# Designing a minibinder against a cupin domain

The target is a cupin domain-containing protein from Actinomycetes.

Target sequence: MSDELGVEETTSGKDLSLGPAGVMTHLPDLASMVSVQEDATVSRTVLKADGARVVLFAFDAGQVLTEHTAAMPVLLVALDGRFTINGGGTSVELIPGGLIHFDTRLPHTVVAEEPSRLALIMLDNRAKPLHDAAGIRD

Starting binder: MSPEEMIEELRRLWKRYKETGDERLLERIVAIMEEMRRRGEDDSFYEFPGANQAEAEYRRRNQ

Modelled complex:
Amino acid sequence: MSDELGVEETTSGKDLSLGPAGVMTHLPDLASMVSVQEDATVSRTVLKADGARVVLFAFDAGQVLTEHTAAMPVLLVALDGRFTINGGGTSVELIPGGLIHFDTRLPHTVVAEEPSRLALIMLDNRAKPLHDAAGIRD
Amino acid sequence: MSPEEMIEELRRLWKRYKETGDERLLERIVAIMEEMRRRGEDDSFYEFPGANQAEAEYRRRNQ
């Protein structure tokens, strides 16, 4: 009720880039932002912020992300449905309430056992390891 | 070509492959994906999971 005016954290929408001190981004219902499509896997990037990027996926039953890696650590959170996740020589079930973390470049697969939705959160480590720049410092 | 432009090209190629069945389009998709891996830009594949599907289809056809 008191929030329907959206008083003034940003004045006109077009000035969103004015936030010199930073902003809070609220996504009130991640699952609603992506829908399962028949016999398909679809994705939608919903957040690109300092330190984090969030991609939502929707899988029909039996859809698979085959073995791949990411260049940064990732978190997987099931929004609904049920997944089998393989990585690091281990196979686990992921359902809402569970979380999986993968180290940088750990190979993994994602299998949707039923129509399912997933948040993948890439953790962008801005504090680069000292040896990372150019690869040869040390 | 930027990673964003390469992802857009992957989207166009995958759409045409699904419409035509032309296997040469899968070959082009995989070539672009390999170049993106060489550049270290393969996290962009999360923007288009159809790339993962196209690669899996290519491998299946070329066993």

All structures and effects on binding described here come from computation, not measurement.

## The binder's contacts around target residues 65–71

If the binder undergoes D42V and N52F, its complex is predicted to form more readily. Binder position 42, in helix 3, trades a salt bridge with target R105 for packing on A70. In helix 4, F52 gives up asparagine's hydrogen bonds to target T66 but packs on L65, T66 and H68, while binder E55 gains a hydrogen bond to T66. Nonpolar contact may suit this surface, though neither substitution can be credited alone. This variant becomes the baseline.

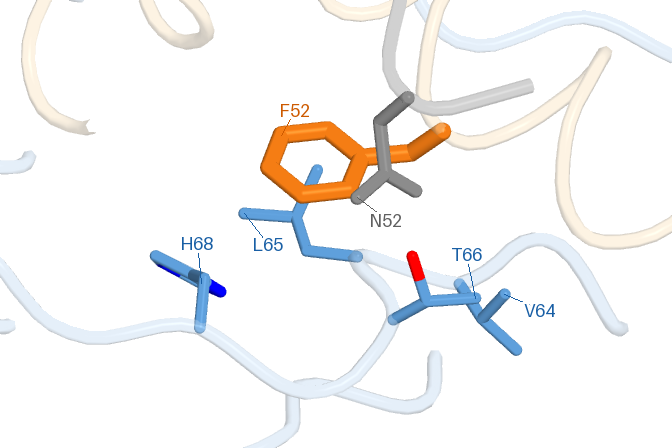
N52F beside target L65, T66 and H68, with the old side chain gray, the new one orange and target residues blue. Each close-up shows one of several predicted models, with close polar atoms joined by dashes; only those that persist from model to model count as bonds in the text.

The E55R and R59E variant is predicted to bind less avidly than the baseline. Position 55 loses its hydrogen bond to target T66, and position 59 makes no steady contact either way. The pose shifts, taking binder V42 off target A70 and binder F52 off T66.

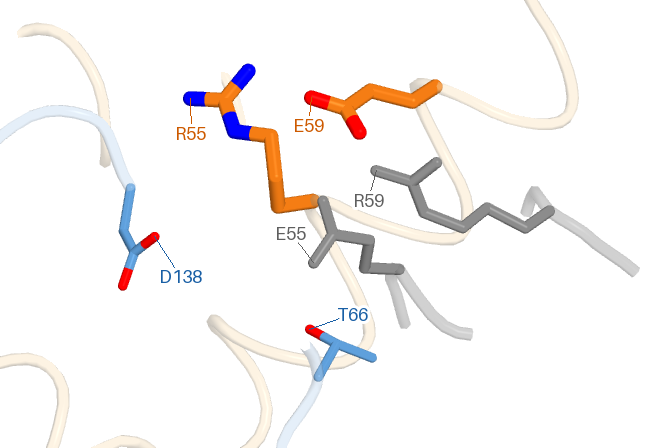
E55R and R59E with target T66 and D138.

The predicted affinity conferred by Y46H, E47R and F52Y trails the baseline's by far. Binder Y46 ordinarily packs on target F57, H68, L120 and M122, E47 hydrogen-bonds to target T45, and F52 covers the L65 patch. With all three altered, no reliable pose emerges, and the cause cannot be separated.

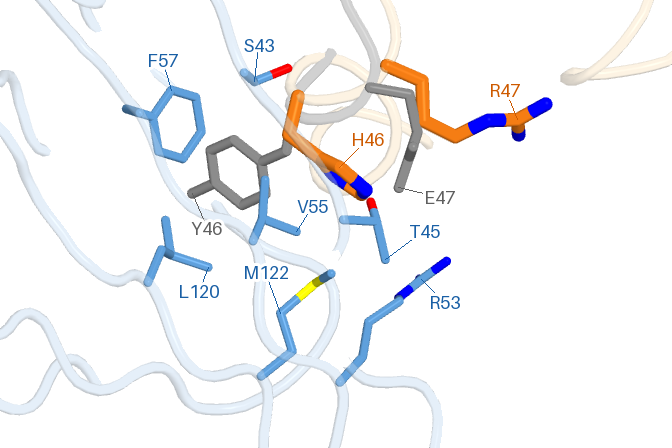
Y46H and E47R, laid onto the earlier pose, near target S43, T45, F57, L120 and M122.

For E19Q with E55R, the predicted outcome is a large loss of affinity. Binder E19, in helix 1, has no steady target contact, whereas E55 bonds to target T66. The variant cannot be placed confidently, and suspicion falls on the interface residue.

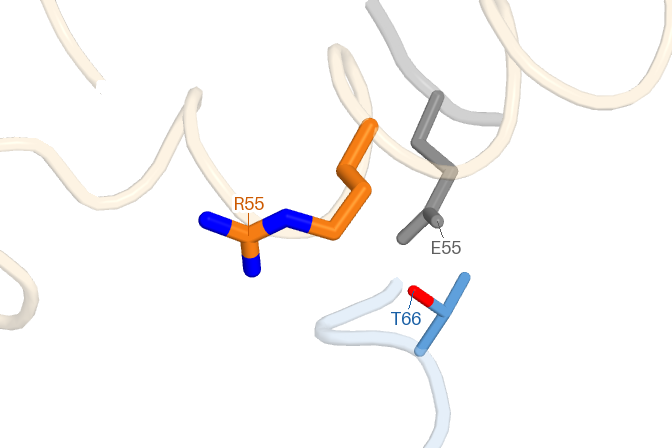
E55R beside target T66.

## Helices 3 and 4 against the target's strands and loops

With D43Y, G50Y and Q53M, the complex is expected to form far less readily. Binder D43 packs on target A70, A71 and M122 and hydrogen-bonds to the A71 backbone. Binder G50 grazes target T41, and Q53 bonds to the target's D39 backbone. The variant's placement is uncertain; added bulk or lost polar groups could be responsible.

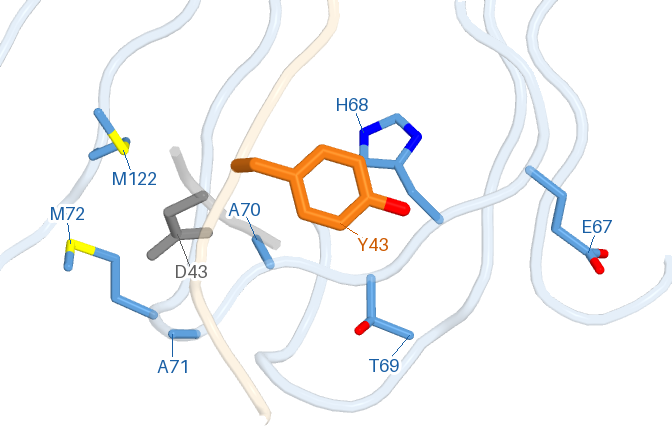
D43Y, laid onto the earlier pose, near target A70, A71 and M122.

The Y46M variant is expected to bind less avidly than the baseline. Methionine keeps the backbone hydrogen bond to target S43 and the packing on F57 and M122, but loses L120 and both the packing and hydrogen bond with H68. This site appears to want more than hydrophobicity: tyrosine offers a broad ring with a polar tip.

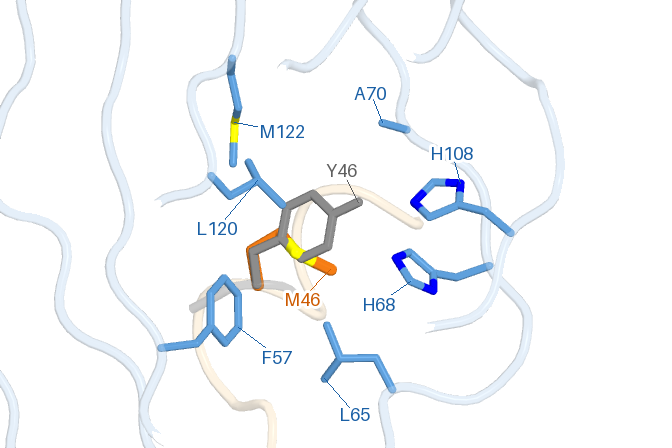
Y46M among target F57, H68, L120 and M122.

The modelled affinity conferred by V42S and P49S trails the baseline's. Binder S42 leaves target A70 to pack on H68 and hydrogen-bond to T69. Where proline packed on target T41, V42, S43 and F57, S49 keeps only T41, adding a bond to its backbone. Binder D43 also loses its A71 bond and M122 packing. The new hydrogen bonds apparently do not repay these losses.

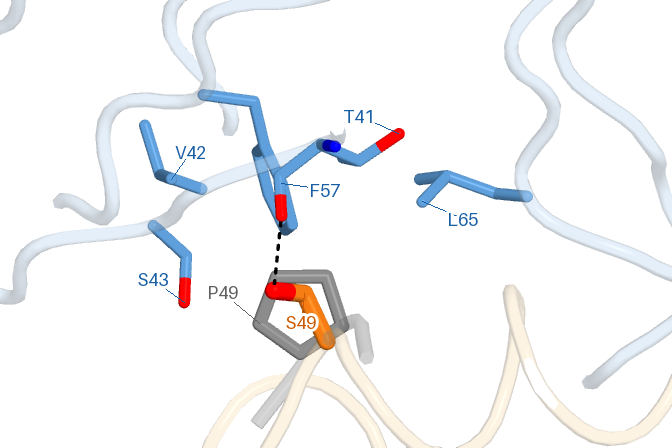
P49S beside target T41, V42, S43 and F57.

## Binder positions 55 and 19

For E55R alone, the predicted outcome is a loss of affinity. Glutamate's hydrogen bond to target T66 gives way to an uncertain pose. A short carboxylate can accept a bond from threonine's hydroxyl, and the longer, positive arginine seems a poor replacement.

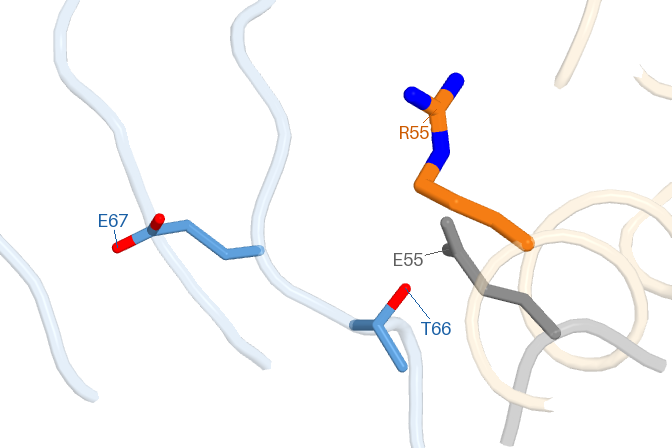
E55R near target T66 and E67.

If the binder undergoes E19Q alone, its complex is predicted to form more readily. Neither side chain touches the target steadily, so the contacts do not explain the gain. The earlier pairing with E55R masked this benefit, and E19Q now joins the baseline.

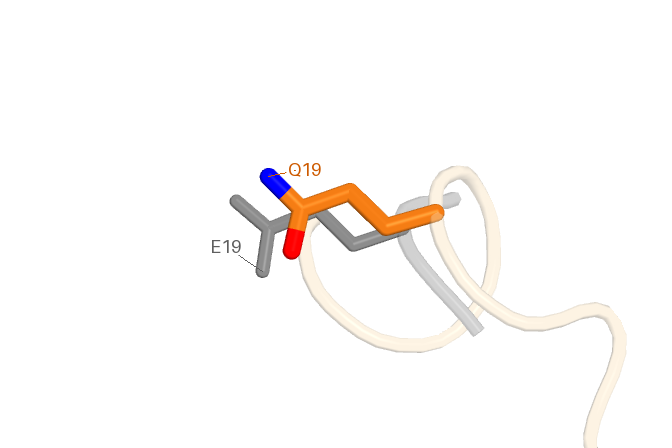
E19Q, with no target residue close enough to draw.

## The central packing and its flanks

The Y46V and F52L variant is predicted to bind far less avidly than the baseline. It removes the ring lying on target F57, L120 and M122 and the ring on L65 and T66, both of which also touch H68. No dependable pose remains, perhaps because the smaller side chains cannot fill these sites.

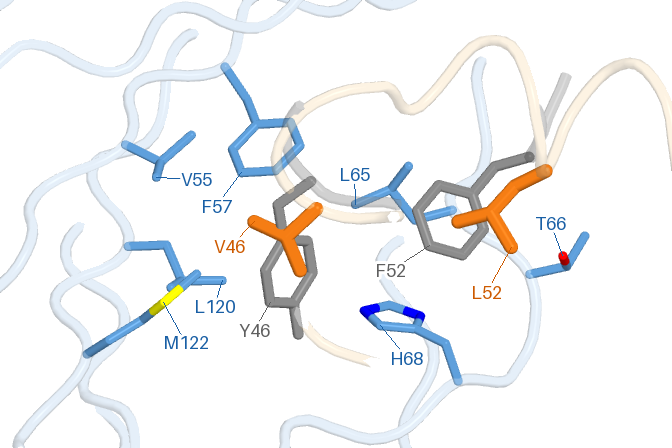
Y46V and F52L near target F57, L65, T66, H68, L120 and M122.

The predicted affinity conferred by E4R, E55R and R59E falls far below the baseline's. Binder E4 has no steady contact, E55 bonds to target T66, and R59 only brushes it. The resulting pose is unreliable. E55R is already unfavorable alone, but the other charge reversals may contribute.

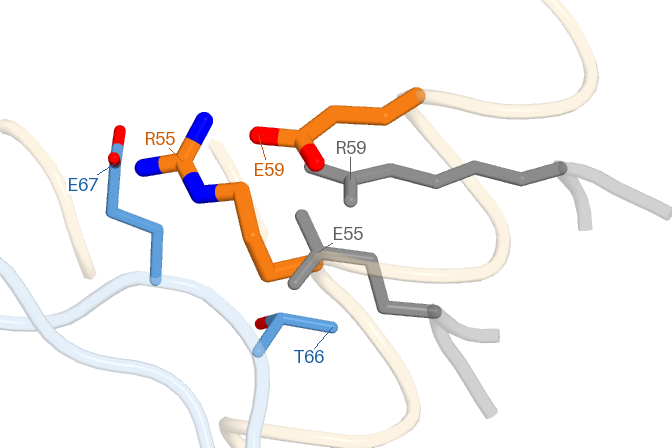
E55R and R59E near target T66 and E67.

For F48L with P49Q, the predicted outcome is a large loss of affinity. Binder F48, in a loop, hardly meets target S43, while P49 rests on T41, V42, S43 and F57. The variant finds no convincing placement. Proline's compact, rigid ring may both fit this strand and shape the start of helix 4, although its effect is not isolated.

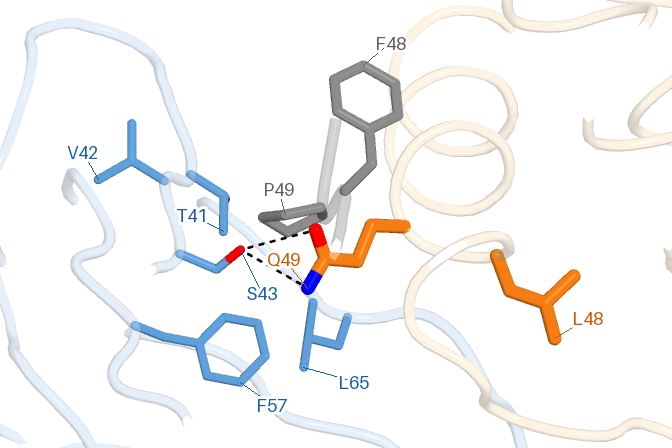
F48L and P49Q beside target T41, V42, S43 and F57.

## Helix 2 and the target's 67–69 segment

With R37E and R59E, the complex is expected to form far less readily. Binder R37, in helix 2, skims target E67, and R59 skims T66. The variant has no trustworthy pose, which such marginal contacts do little to explain.

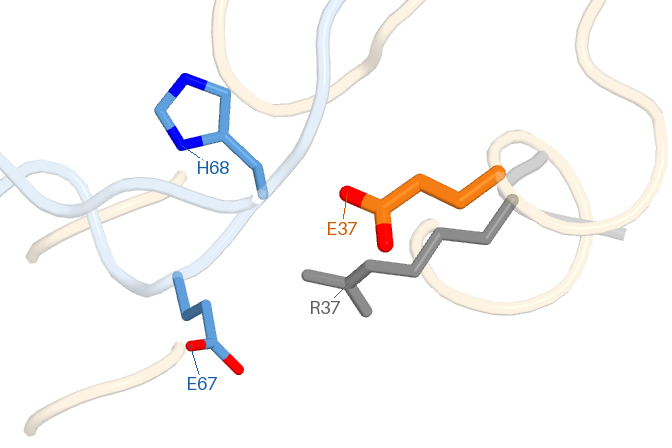
R37E, laid onto the earlier pose, near target E67 and H68.

The R37E, F48H and G50F variant is predicted to bind more avidly than the baseline. Binder E37 now packs on target H68 and hydrogen-bonds to T69's backbone and side chain, both suitable partners for a carboxylate. Binder H48 still only grazes target S43, and F50 makes no steady contact. Binder D43 trades target A71 for a salt bridge with R53, binder Q53 bonds to target Q63, and P49 leaves target F57. E37's bonds are a plausible cause, but R37E is not isolated and also appeared in the preceding variant. All three substitutions enter the baseline.

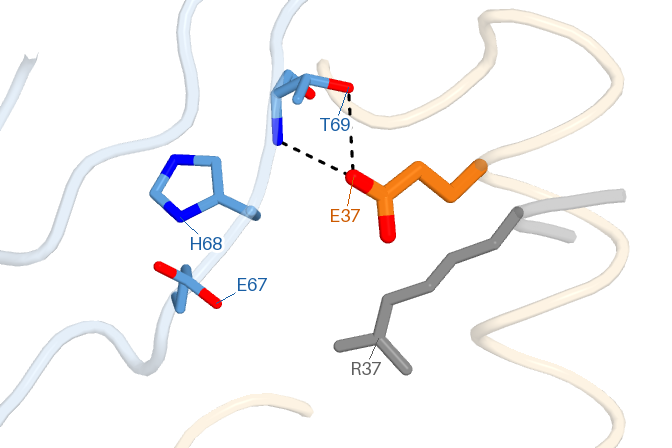
R37E beside target E67, H68 and T69.

On this new baseline, E55R lowers the predicted affinity. Arginine keeps the hydrogen bond and packing with target T66 and even reaches the E67 backbone, but binder E37 loses its bonds to T69. Arginine's cost therefore seems to go beyond the T66 bond, perhaps by disturbing how the binder sits along this loop.

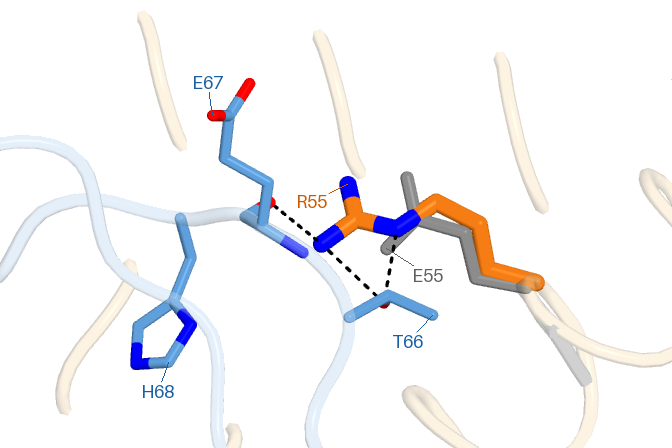
E55R with target T66, E67 and H68.

## Binder residues 45–52

For Y46H alone, the predicted outcome is a large loss of affinity. Tyrosine's packing on target F57, H68, L120 and M122 and its bond to H68 give way to an unresolved pose. Histidine is aromatic, but probably too short and polar for this site.

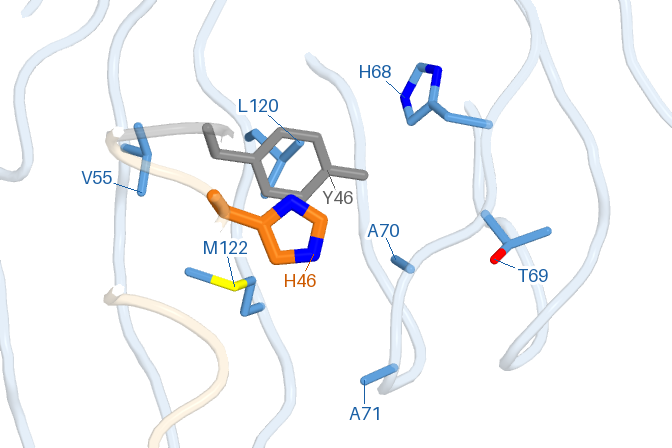
Y46H near target V55, H68, L120 and M122.

If the binder undergoes E47D and F52I, its complex is predicted to form far less readily, and its placement becomes uncertain. The shorter aspartate may not reach target T45 as glutamate does, and branched isoleucine may not cover L65, T66 and H68 like a flat ring. Either could account for the result.

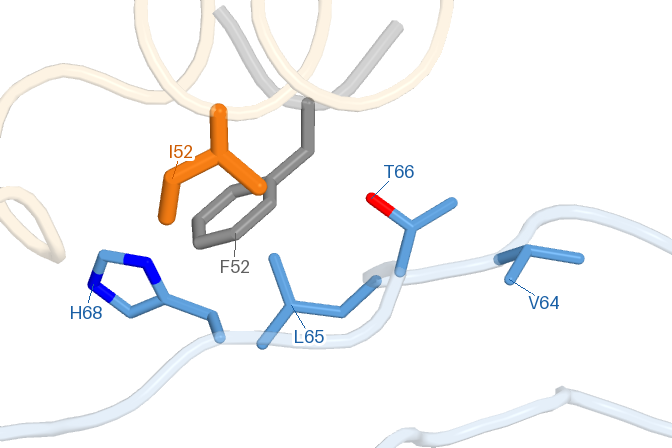
F52I beside target L65, T66 and H68.

The F45L variant is expected to bind far more avidly than the baseline. Neither side chain at this helix 3 position contacts the target steadily, so the effect is presumably indirect. Binder D43 regains target A70 and its bond to the A71 backbone, and E37 adds packing on T69. Meanwhile binder V42 leaves A70, and the links to target R53 and Q63 disappear. Leucine may let the helix settle differently, and it is kept.

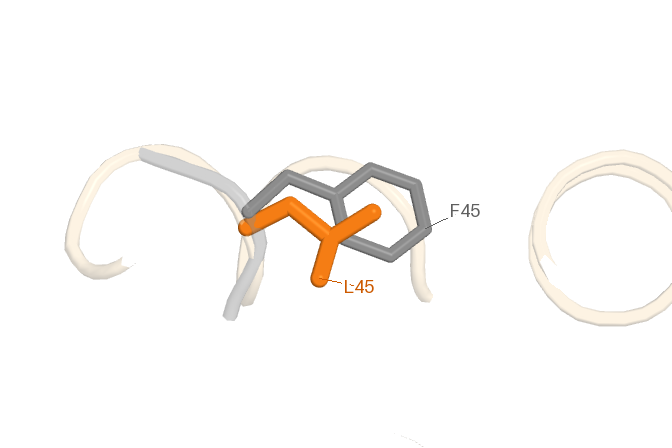
F45L, with no target residue close enough to draw.

## What the target wants

The best design carries E19Q, R37E, D42V, F45L, F48H, G50F and N52F. Its modelled interface is confident, and it is predicted to bind far better than the starting binder.

Final binder: MSPEEMIEELRRLWKRYKQTGDERLLERIVAIMEEMERRGEVDSLYEHPFAFQAEAEYRRRNQ

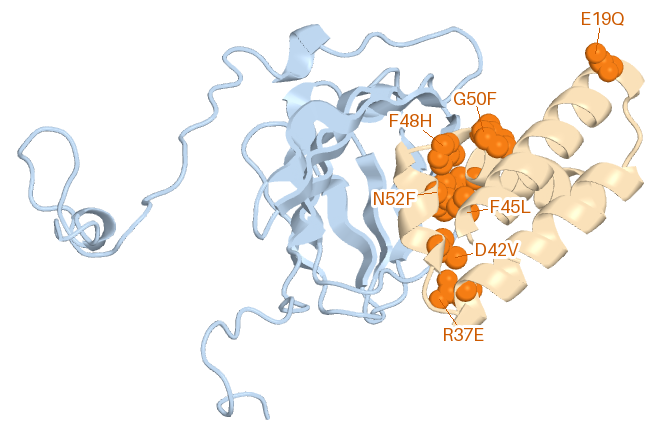
The final complex, with the target pale blue, the binder pale orange and side chains that differ from the start as orange spheres.

The predictions favor tyrosine at binder position 46, where it packs on target V55, F57, L65, H68, L120 and M122 and hydrogen-bonds to H68 and H108. Beside it, they favor phenylalanine at 52 over target L65, T66 and H68, and proline at 49 against target residues 41–43, though these positions were changed only in combination.

Around this core, the favored design uses acidic side chains as hydrogen-bond acceptors: binder E37 with target T69, D43 with the A71 backbone, E47 with T45, and E55 with T66. Binder V42 adds packing on target H68, and Q53 bonds to the D39 backbone. Away from direct contact, leucine at 45 and glutamine at 19 each improve predicted binding.

The predictions argue against smaller or more polar replacements for Y46 and against arginine at 55. Less directly, they discourage replacing P49 or F52, or putting glutamate at 59.